The target was a bacterial transcriptional regulator of the MerR family, possibly a single domain of it, with the sequence: MQEKKSMQPLTIGRLAAAACVNFETVRYYERIGLMPPPARTEGGHRAYEAAHVRRLTFIRRARELGFSIGDIRALLALAEPSHASCAQAQEIAQAHLDDVRAKLADLAKLERILAGTVVRCSGDPAPSCPVLDMLDAGVKLG

The starting design was a 63-residue minibinder with the sequence: PSLEERQEAFMDGFEAEVDRLLAAKATDRQVNAYYKLAQRLARAQGLPEAADNIQEADEQIFG

Predicted structure:
Amino acid sequence: MQEKKSMQPLTIGRLAAAACVNFETVRYYERIGLMPPPARTEGGHRAYEAAHVRRLTFIRRARELGFSIGDIRALLALAEPSHASCAQAQEIAQAHLDDVRAKLADLAKLERILAGTVVRCSGDPAPSCPVLDMLDAGVKLG
Amino acid sequence: PSLEERQEAFMDGFEAEVDRLLAAKATDRQVNAYYKLAQRLARAQGLPEAADNIQEADEQIFG
Repeated sequence: MQEKKSMQPLTIGRLAAAACVNFETVRYYERIGLMPPPARTEGGHRAYEAAHVRRLTFIRRARELGFSIGDIRALLALAEPSHASCAQAQEIAQAHLDDVRAKLADLAKLERILAGTVVRCSGDPAPSCPVLDMLDAGVKLG
Repeated sequence: PSLEERQEAFMDGFEAEVDRLLAAKATDRQVNAYYKLAQRLARAQGLPEAADNIQEADEQIFG
């Protein structure tokens, strides 16, 4: 019996492998509606197509870039031909970039503060400790 | 039951609990916490393949 080489329906395992994700990840995305439910074969098994591979790959790449599941839902909705809006997709990506840049700036500031505080604290007998003073100020701010 | 059968049963229970949490409208943080707990439970029961599966999914979904 000869099998066709073209896009045969994929099992969940082959879908997961094609998109480089864990198959439990695929199941989770189906549960939360991020992946549409597939058709079923005569035997009741999931039957995935190339569109499922493309969608799952999109989700994986967006997660690798740090987008939240909520942002990914919005991006997927905007990717539909009837709702396509590059401006809205750019807005979501810009907001994420701003968040990432803010976190990088905060970490850079924290690194500089800690490095300076550690240097000041070494070897000095003093009634106050810059490390403890910094932590007290952080507690009041937190 | 074989190791493979025990791991399949563990995964079935894991899947059922995730379904329950989502039906109860659990937050992403709560579901993430369950993924972490399930990994520890699977390892404690000697089910390393189940634990590794859940860990990989945890990293992709919540990582």

The site on the target comprised the loop residues V21 and N22 and the helical residues F23, E24, T25, R27, Y28, Y29, R31, I32, R63 and I69. The binder's first helix lay against target E24, R27, Y28, R31 and I32, its second reached Y28, and its third ran from V21 and N22 toward R63. All structures and effects on binding described here were computed, not measured, and may be mistaken.

The first design carried the replacement E15→L in the first helix. Binder E15 had formed salt bridges with target R27 and R31 and rested against R31, while lying near the like charge of E24. As a result of the replacement, predicted affinity fell sharply. The variant could not be placed reliably on the target. Leucine presumably gave up both salt bridges and offered too little in return, so the starting sequence remained the working design.

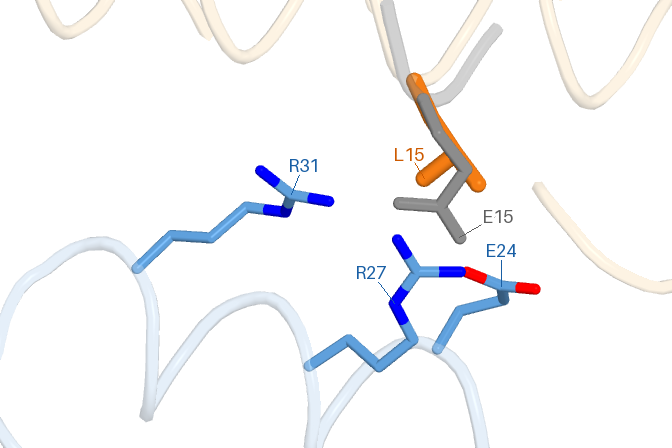
The replacement E15→L is shown near target E24, R27 and R31, with the old side chain in gray, the new one in orange and target residues in blue. Each close-up shows one of several predicted models, with close polar atoms joined by dashes; some don't hold up in repeat predictions, and the text doesn't count them.

The next design combined Q7→D and Q60→D. Binder Q7, in the first helix, had no lasting contact with the target. Q60, in the third, had touched target V21, N22 and T25, with hydrogen bonds to T25, to the N22 backbone and, through its own backbone, to R63. The pair seemed to help predicted binding, and both replacements entered the working design. D7 also made no lasting contact, while D60 kept the hydrogen bonds to T25 and the N22 backbone but lost the N22 packing and the R63 bond. Aspartate is a good acceptor for backbone amides near the start of a helix, although the gain could not be assigned to either replacement.

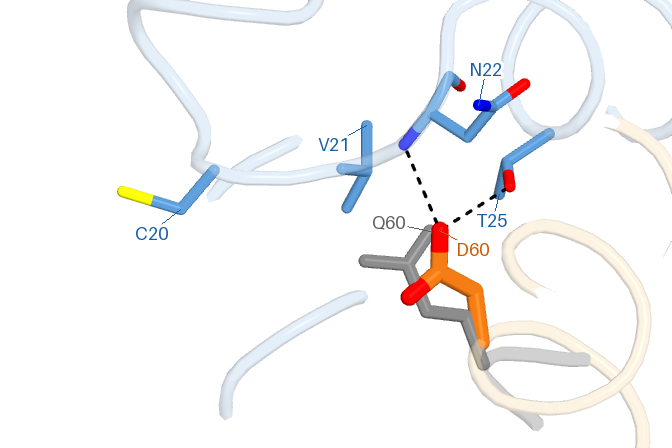
Binder Q60→D is shown with target C20, V21, N22 and T25.

In the second helix, Y35→F removed the hydroxyl from a binder ring that had only grazed target Y28. The variant's modelled affinity rose above that of the working design, and the replacement was carried forward. F35 now packed against Y28, probably because a ring with no polar group to satisfy could settle more closely on the target tyrosine.

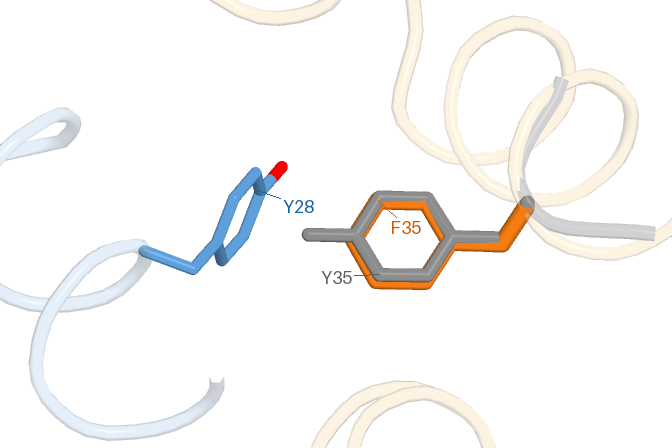
Binder Y35→F is shown beside target Y28.

The replacement D60→Q restored the original glutamine, where aspartate had touched target V21 and T25 and hydrogen-bonded to T25 and the N22 backbone. With this change, recognition of the target was predicted to continue essentially unaltered, and the working design kept D60. Q60 recovered its N22 packing and backbone bond to R63, and binder N53 regained a backbone hydrogen bond to N22. Either residue therefore appeared adequate, perhaps because both made the same side-chain hydrogen bonds. The contacts left the earlier gain from the paired aspartates unexplained.

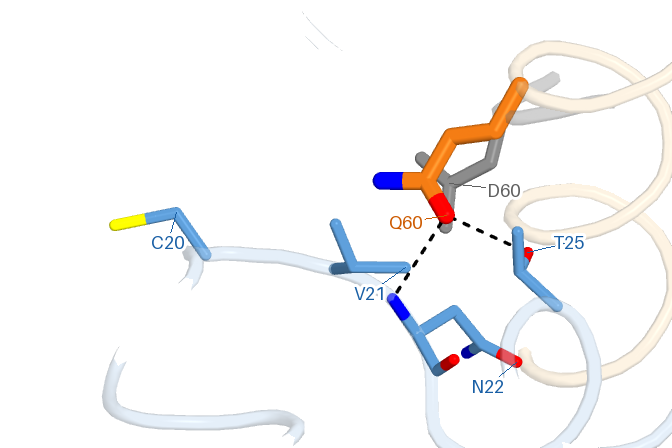
Binder D60→Q is shown with target C20, V21, N22 and T25.

The F14→H design altered a first-helix residue that had only brushed target E24. Computed affinity decreased as a result, and F14 was retained. H14 made no persistent contact with the target. So marginal a contact hardly explained the decline, and the smaller, more polar ring may instead have weakened packing within the binder.

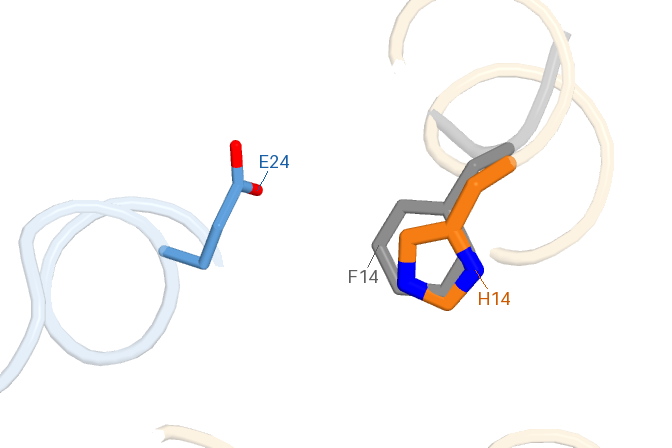
Binder F14→H is shown near target E24.

At the binder's C-terminus, G63→W put a large side chain on a glycine whose backbone had hydrogen-bonded to target R63. The replacement seemed to hurt predicted binding severely and was not kept. W63 made only glancing contact with the arginine, and the hydrogen bond was gone. Glycine's small size and flexibility may have allowed the chain end to approach in a way that tryptophan could not.

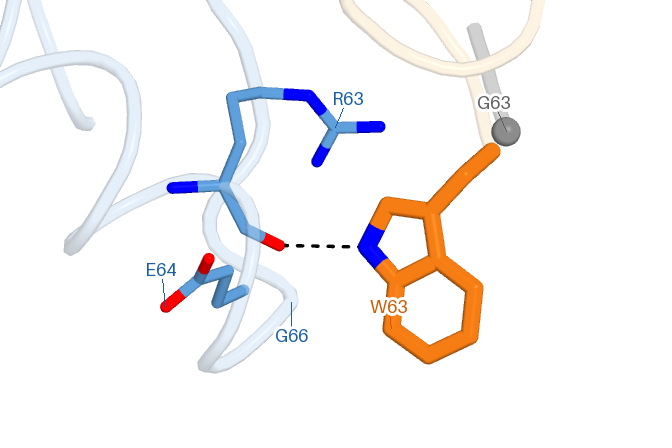
Binder G63→W is shown with target R63, E64 and G66.

Another design paired L22→M with F35→W. Binder L22, in the first helix, had lain against target Y28, R31 and I32, and binder F35 against Y28. The variant's expected affinity sank far below that of the working design, which was left unchanged. M22 touched only R31, while W35 still met Y28. New contacts from binder V18 to target R31, A57 to N22 and the D60 backbone to R63 did not compensate. Packing around Y28 and I32 was probably disturbed, whether by the flexible methionine, the larger ring or both.

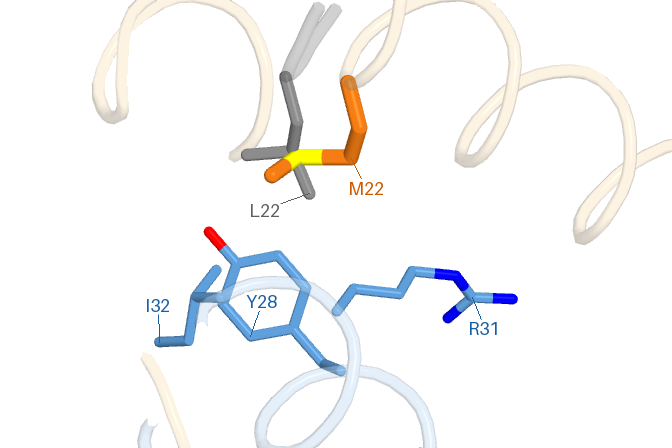
Binder L22→M is shown with target Y28, R31 and I32.

The replacements M11→R and A57→L changed two binder residues that had rested on target E24, from the first and third helices respectively. With both made, recognition of the target was predicted to deteriorate greatly, and neither was adopted. No dependable bound arrangement emerged. Arginine could in principle pair with E24, but it may have disrupted the methionine's packing, or leucine may have been too large for the space that alanine occupied.

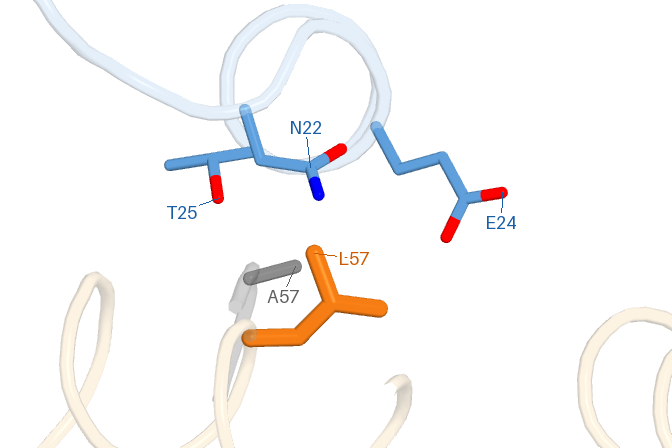
Binder A57→L is shown with target N22, E24 and T25.

The following design combined E15→D with A57→I. Binder E15 had formed salt bridges with target R27 and R31, and binder A57 had sat against E24. The two replacements produced a large drop in predicted affinity and were discarded. D15 lost both salt bridges yet stayed near the negative charge of E24, while I57 touched N22 and E24. Binder I61 exchanged its contact with target T25 for one with I69, M11 left E24, and F62 left Y28. The shorter acid apparently could not reach the arginines, and the branched isoleucine may have shifted the third helix, but the two effects were not separated.

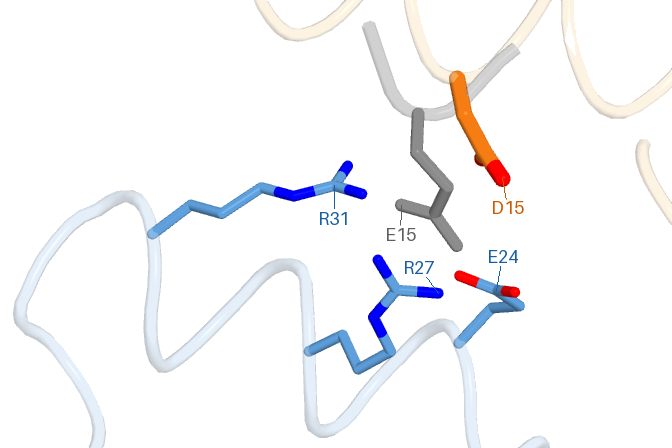
Binder E15→D is shown with target E24, R27 and R31.

Adjacent third-helix positions were changed by D60→R and I61→Y. Binder D60 had hydrogen-bonded to target T25 and the N22 backbone, while I61 had nestled against T25, Y28 and Y29 and bonded to R63 through its backbone. In the predictions, this pair seemed to hurt binding badly, and the working design stood. The variant had no well-defined position on the target. An arginine side chain cannot accept hydrogen bonds as aspartate does, and tyrosine may have overfilled the isoleucine's space, so either could have been responsible.

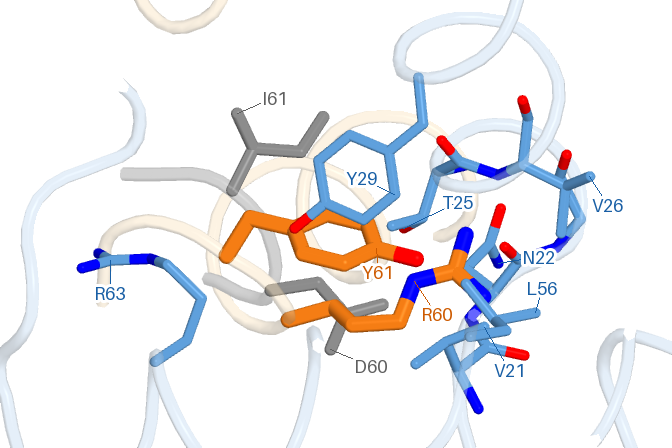
Binder D60→R and I61→Y are overlaid on the earlier design's pose, among target residues including N22, T25, Y29 and R63.

The replacement A57→L was then made alone, at the binder alanine that lay against target E24. This variant's modelled affinity dropped far below that of the working design, and alanine stayed. Again no reliable complex was obtained, so leucine was sufficient for the loss without M11→R, whose own effect remained unknown. Together with the design containing I57, this suggested that the third helix passed too close to the target here to admit a bulky side chain.

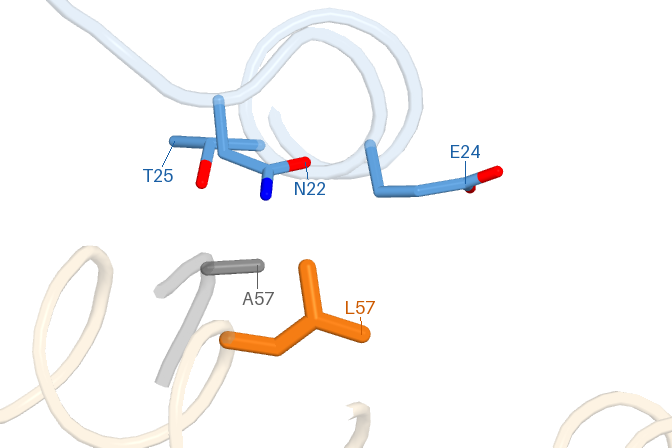
Binder A57→L is shown beside target N22, E24 and T25.

The next design carried I61→T and G63→L. Binder I61 had contacted target T25, Y28 and Y29, and the backbones of both binder residues had hydrogen-bonded to target R63. Recognition was expected to deteriorate sharply with these replacements, and both were set aside. The binding geometry was too uncertain for contacts to be assigned. Threonine offered less nonpolar surface to the tyrosines, and leucine, like tryptophan before it, may have hindered the chain end.

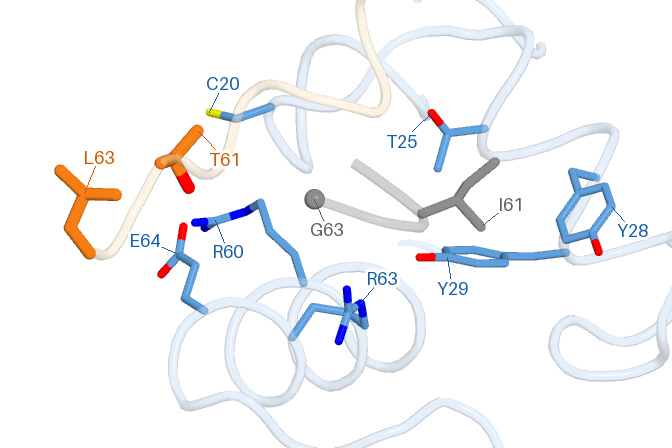
Binder I61→T and G63→L are overlaid on the earlier design's pose, with target residues including T25, Y28, Y29 and R63.

The single replacement I61→D put an acid in place of the same isoleucine, which had lain against target T25, Y28 and Y29. As a result, computed affinity decreased steeply, and I61 was retained. The variant found no convincing placement on the target. Burying a charge beside two aromatic rings was probably costly. All the designs that altered this position were consistent with a need for a medium-sized hydrophobic residue, although only this one isolated it.

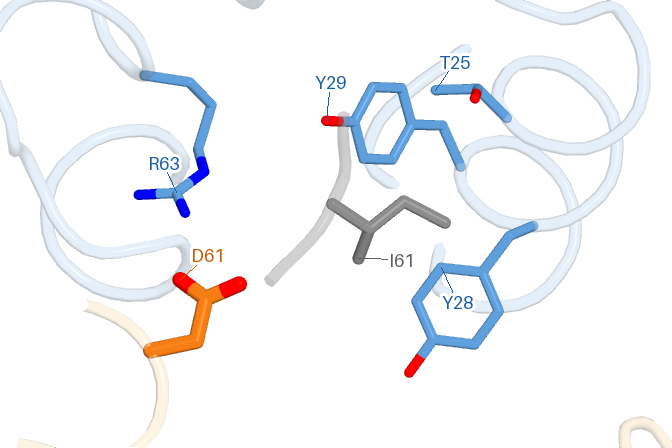
Binder I61→D is overlaid on the earlier design's pose, with target T25, Y28, Y29 and R63.

Earlier in the third helix, N53→D changed a binder residue that had hydrogen-bonded to target N22. The replacement seemed not to matter for predicted binding, and the working design kept N53. D53 preserved the bond to N22, and binder D60 gained a backbone hydrogen bond to target R63. The amide and the acid are similar in shape and can both accept a hydrogen bond, which likely made them interchangeable here.

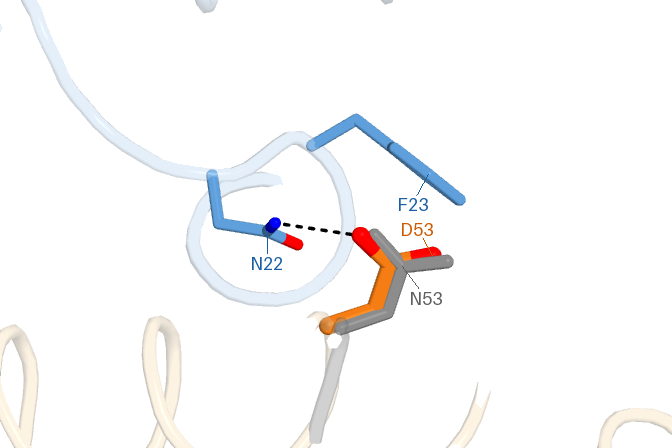
Binder N53→D is shown with target N22 and F23.

In the first helix, F14→R was combined with D19→W. Binder F14 had scarcely reached target E24, whereas D19 had formed a salt bridge with target R31. The variant's predicted affinity fell far below that of the working design, and neither replacement was kept. No trustworthy bound structure was available. Tryptophan could not have preserved the salt bridge, and arginine may have disturbed the binder's own packing, as suspected for H14, but their shares of the loss were unknown.

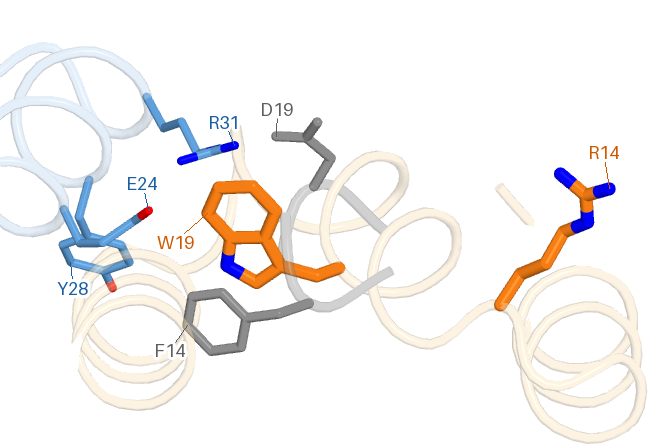
Binder F14→R and D19→W are overlaid on the earlier design's pose, with target E24, Y28 and R31.

The E15→W design replaced the binder glutamate that had paired with target R27 and R31 and lain close to E24. With this replacement, recognition of the target was predicted to improve, and it joined the working design. W15 hydrogen-bonded to E24 and spread across E24, R27, Y28 and R31. Binder N53 also gained contact with target F23, while binder L22 lost contact with R31. The indole probably turned a repulsion into a hydrogen bond while covering enough surface to outweigh the lost salt bridges. Neither leucine nor aspartate had offered that donor or so broad a face.

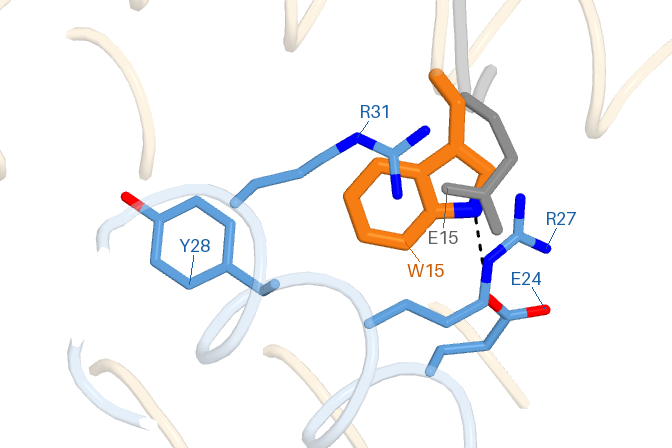
Binder E15→W is shown with target E24, R27, Y28 and R31.

The replacement F35→H changed the second-helix ring that had rested on target Y28. Modelled affinity decreased as a result, and phenylalanine was kept. H35 still met Y28, but binder D19 no longer packed against target R31, and binder F62 lost a backbone hydrogen bond to R63. As with the original tyrosine, a ring bearing polar atoms seemed less suited to this position than a wholly nonpolar one.

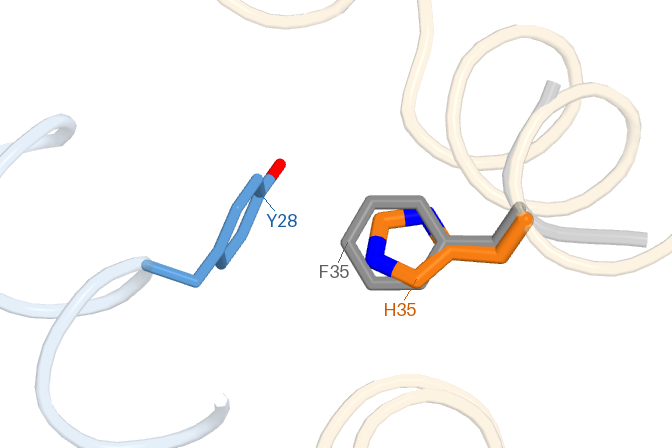
Binder F35→H is shown beside target Y28.

The D19→V design altered a first-helix aspartate that had both leaned on target R31 and formed a salt bridge with it. The replacement seemed to hurt predicted binding and was not adopted. V19 kept the packing without the salt bridge, and the backbone bond from binder F62 to target R63 was also lost. The negative charge therefore appeared to contribute something that nonpolar contact alone did not.

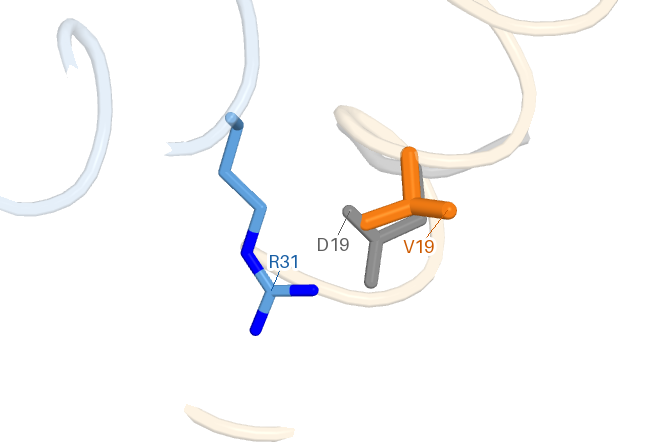
Binder D19→V is shown beside target R31.

The best design overall carried Q7→D, E15→W, Y35→F and Q60→D. It was predicted to bind far better than the starting design, and its interface was modelled with confidence.

Its sequence was: PSLEERDEAFMDGFWAEVDRLLAAKATDRQVNAYFKLAQRLARAQGLPEAADNIQEADEDIFG

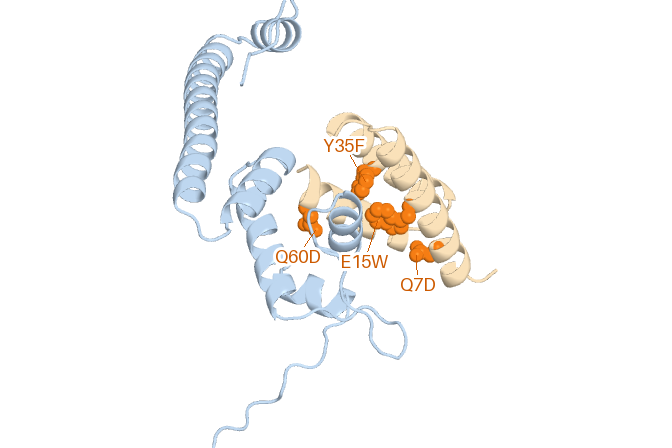
The whole final complex is shown with the target in pale blue, the binder in pale orange and the side chains that differ from the start as orange spheres.

Taken together, the predictions favored a binder that surrounded target Y28 with nonpolar side chains, supplied by W15, V18, L22, V31, F35, I61 and F62. Position 15 did best with a broad aromatic residue able to donate a hydrogen bond to target E24, position 35 with a plain phenyl ring, and position 61 with isoleucine against target T25, Y28 and Y29. Polar contacts flanked this cluster. An acid at binder position 19 paired with target R31, aspartate or glutamine at 60 bonded to T25 and the N22 backbone, and asparagine or aspartate at 53 bonded to N22. The predictions also favored keeping binder A57 small where it met target E24, and retaining F14 and the terminal glycine. They disfavored bulk at binder positions 57 and 63, an acid at 61, histidine at 14 or 35, the pairing of M22 with W35, and the exchange of a salt bridge at 15 or 19 for a simple aliphatic side chain.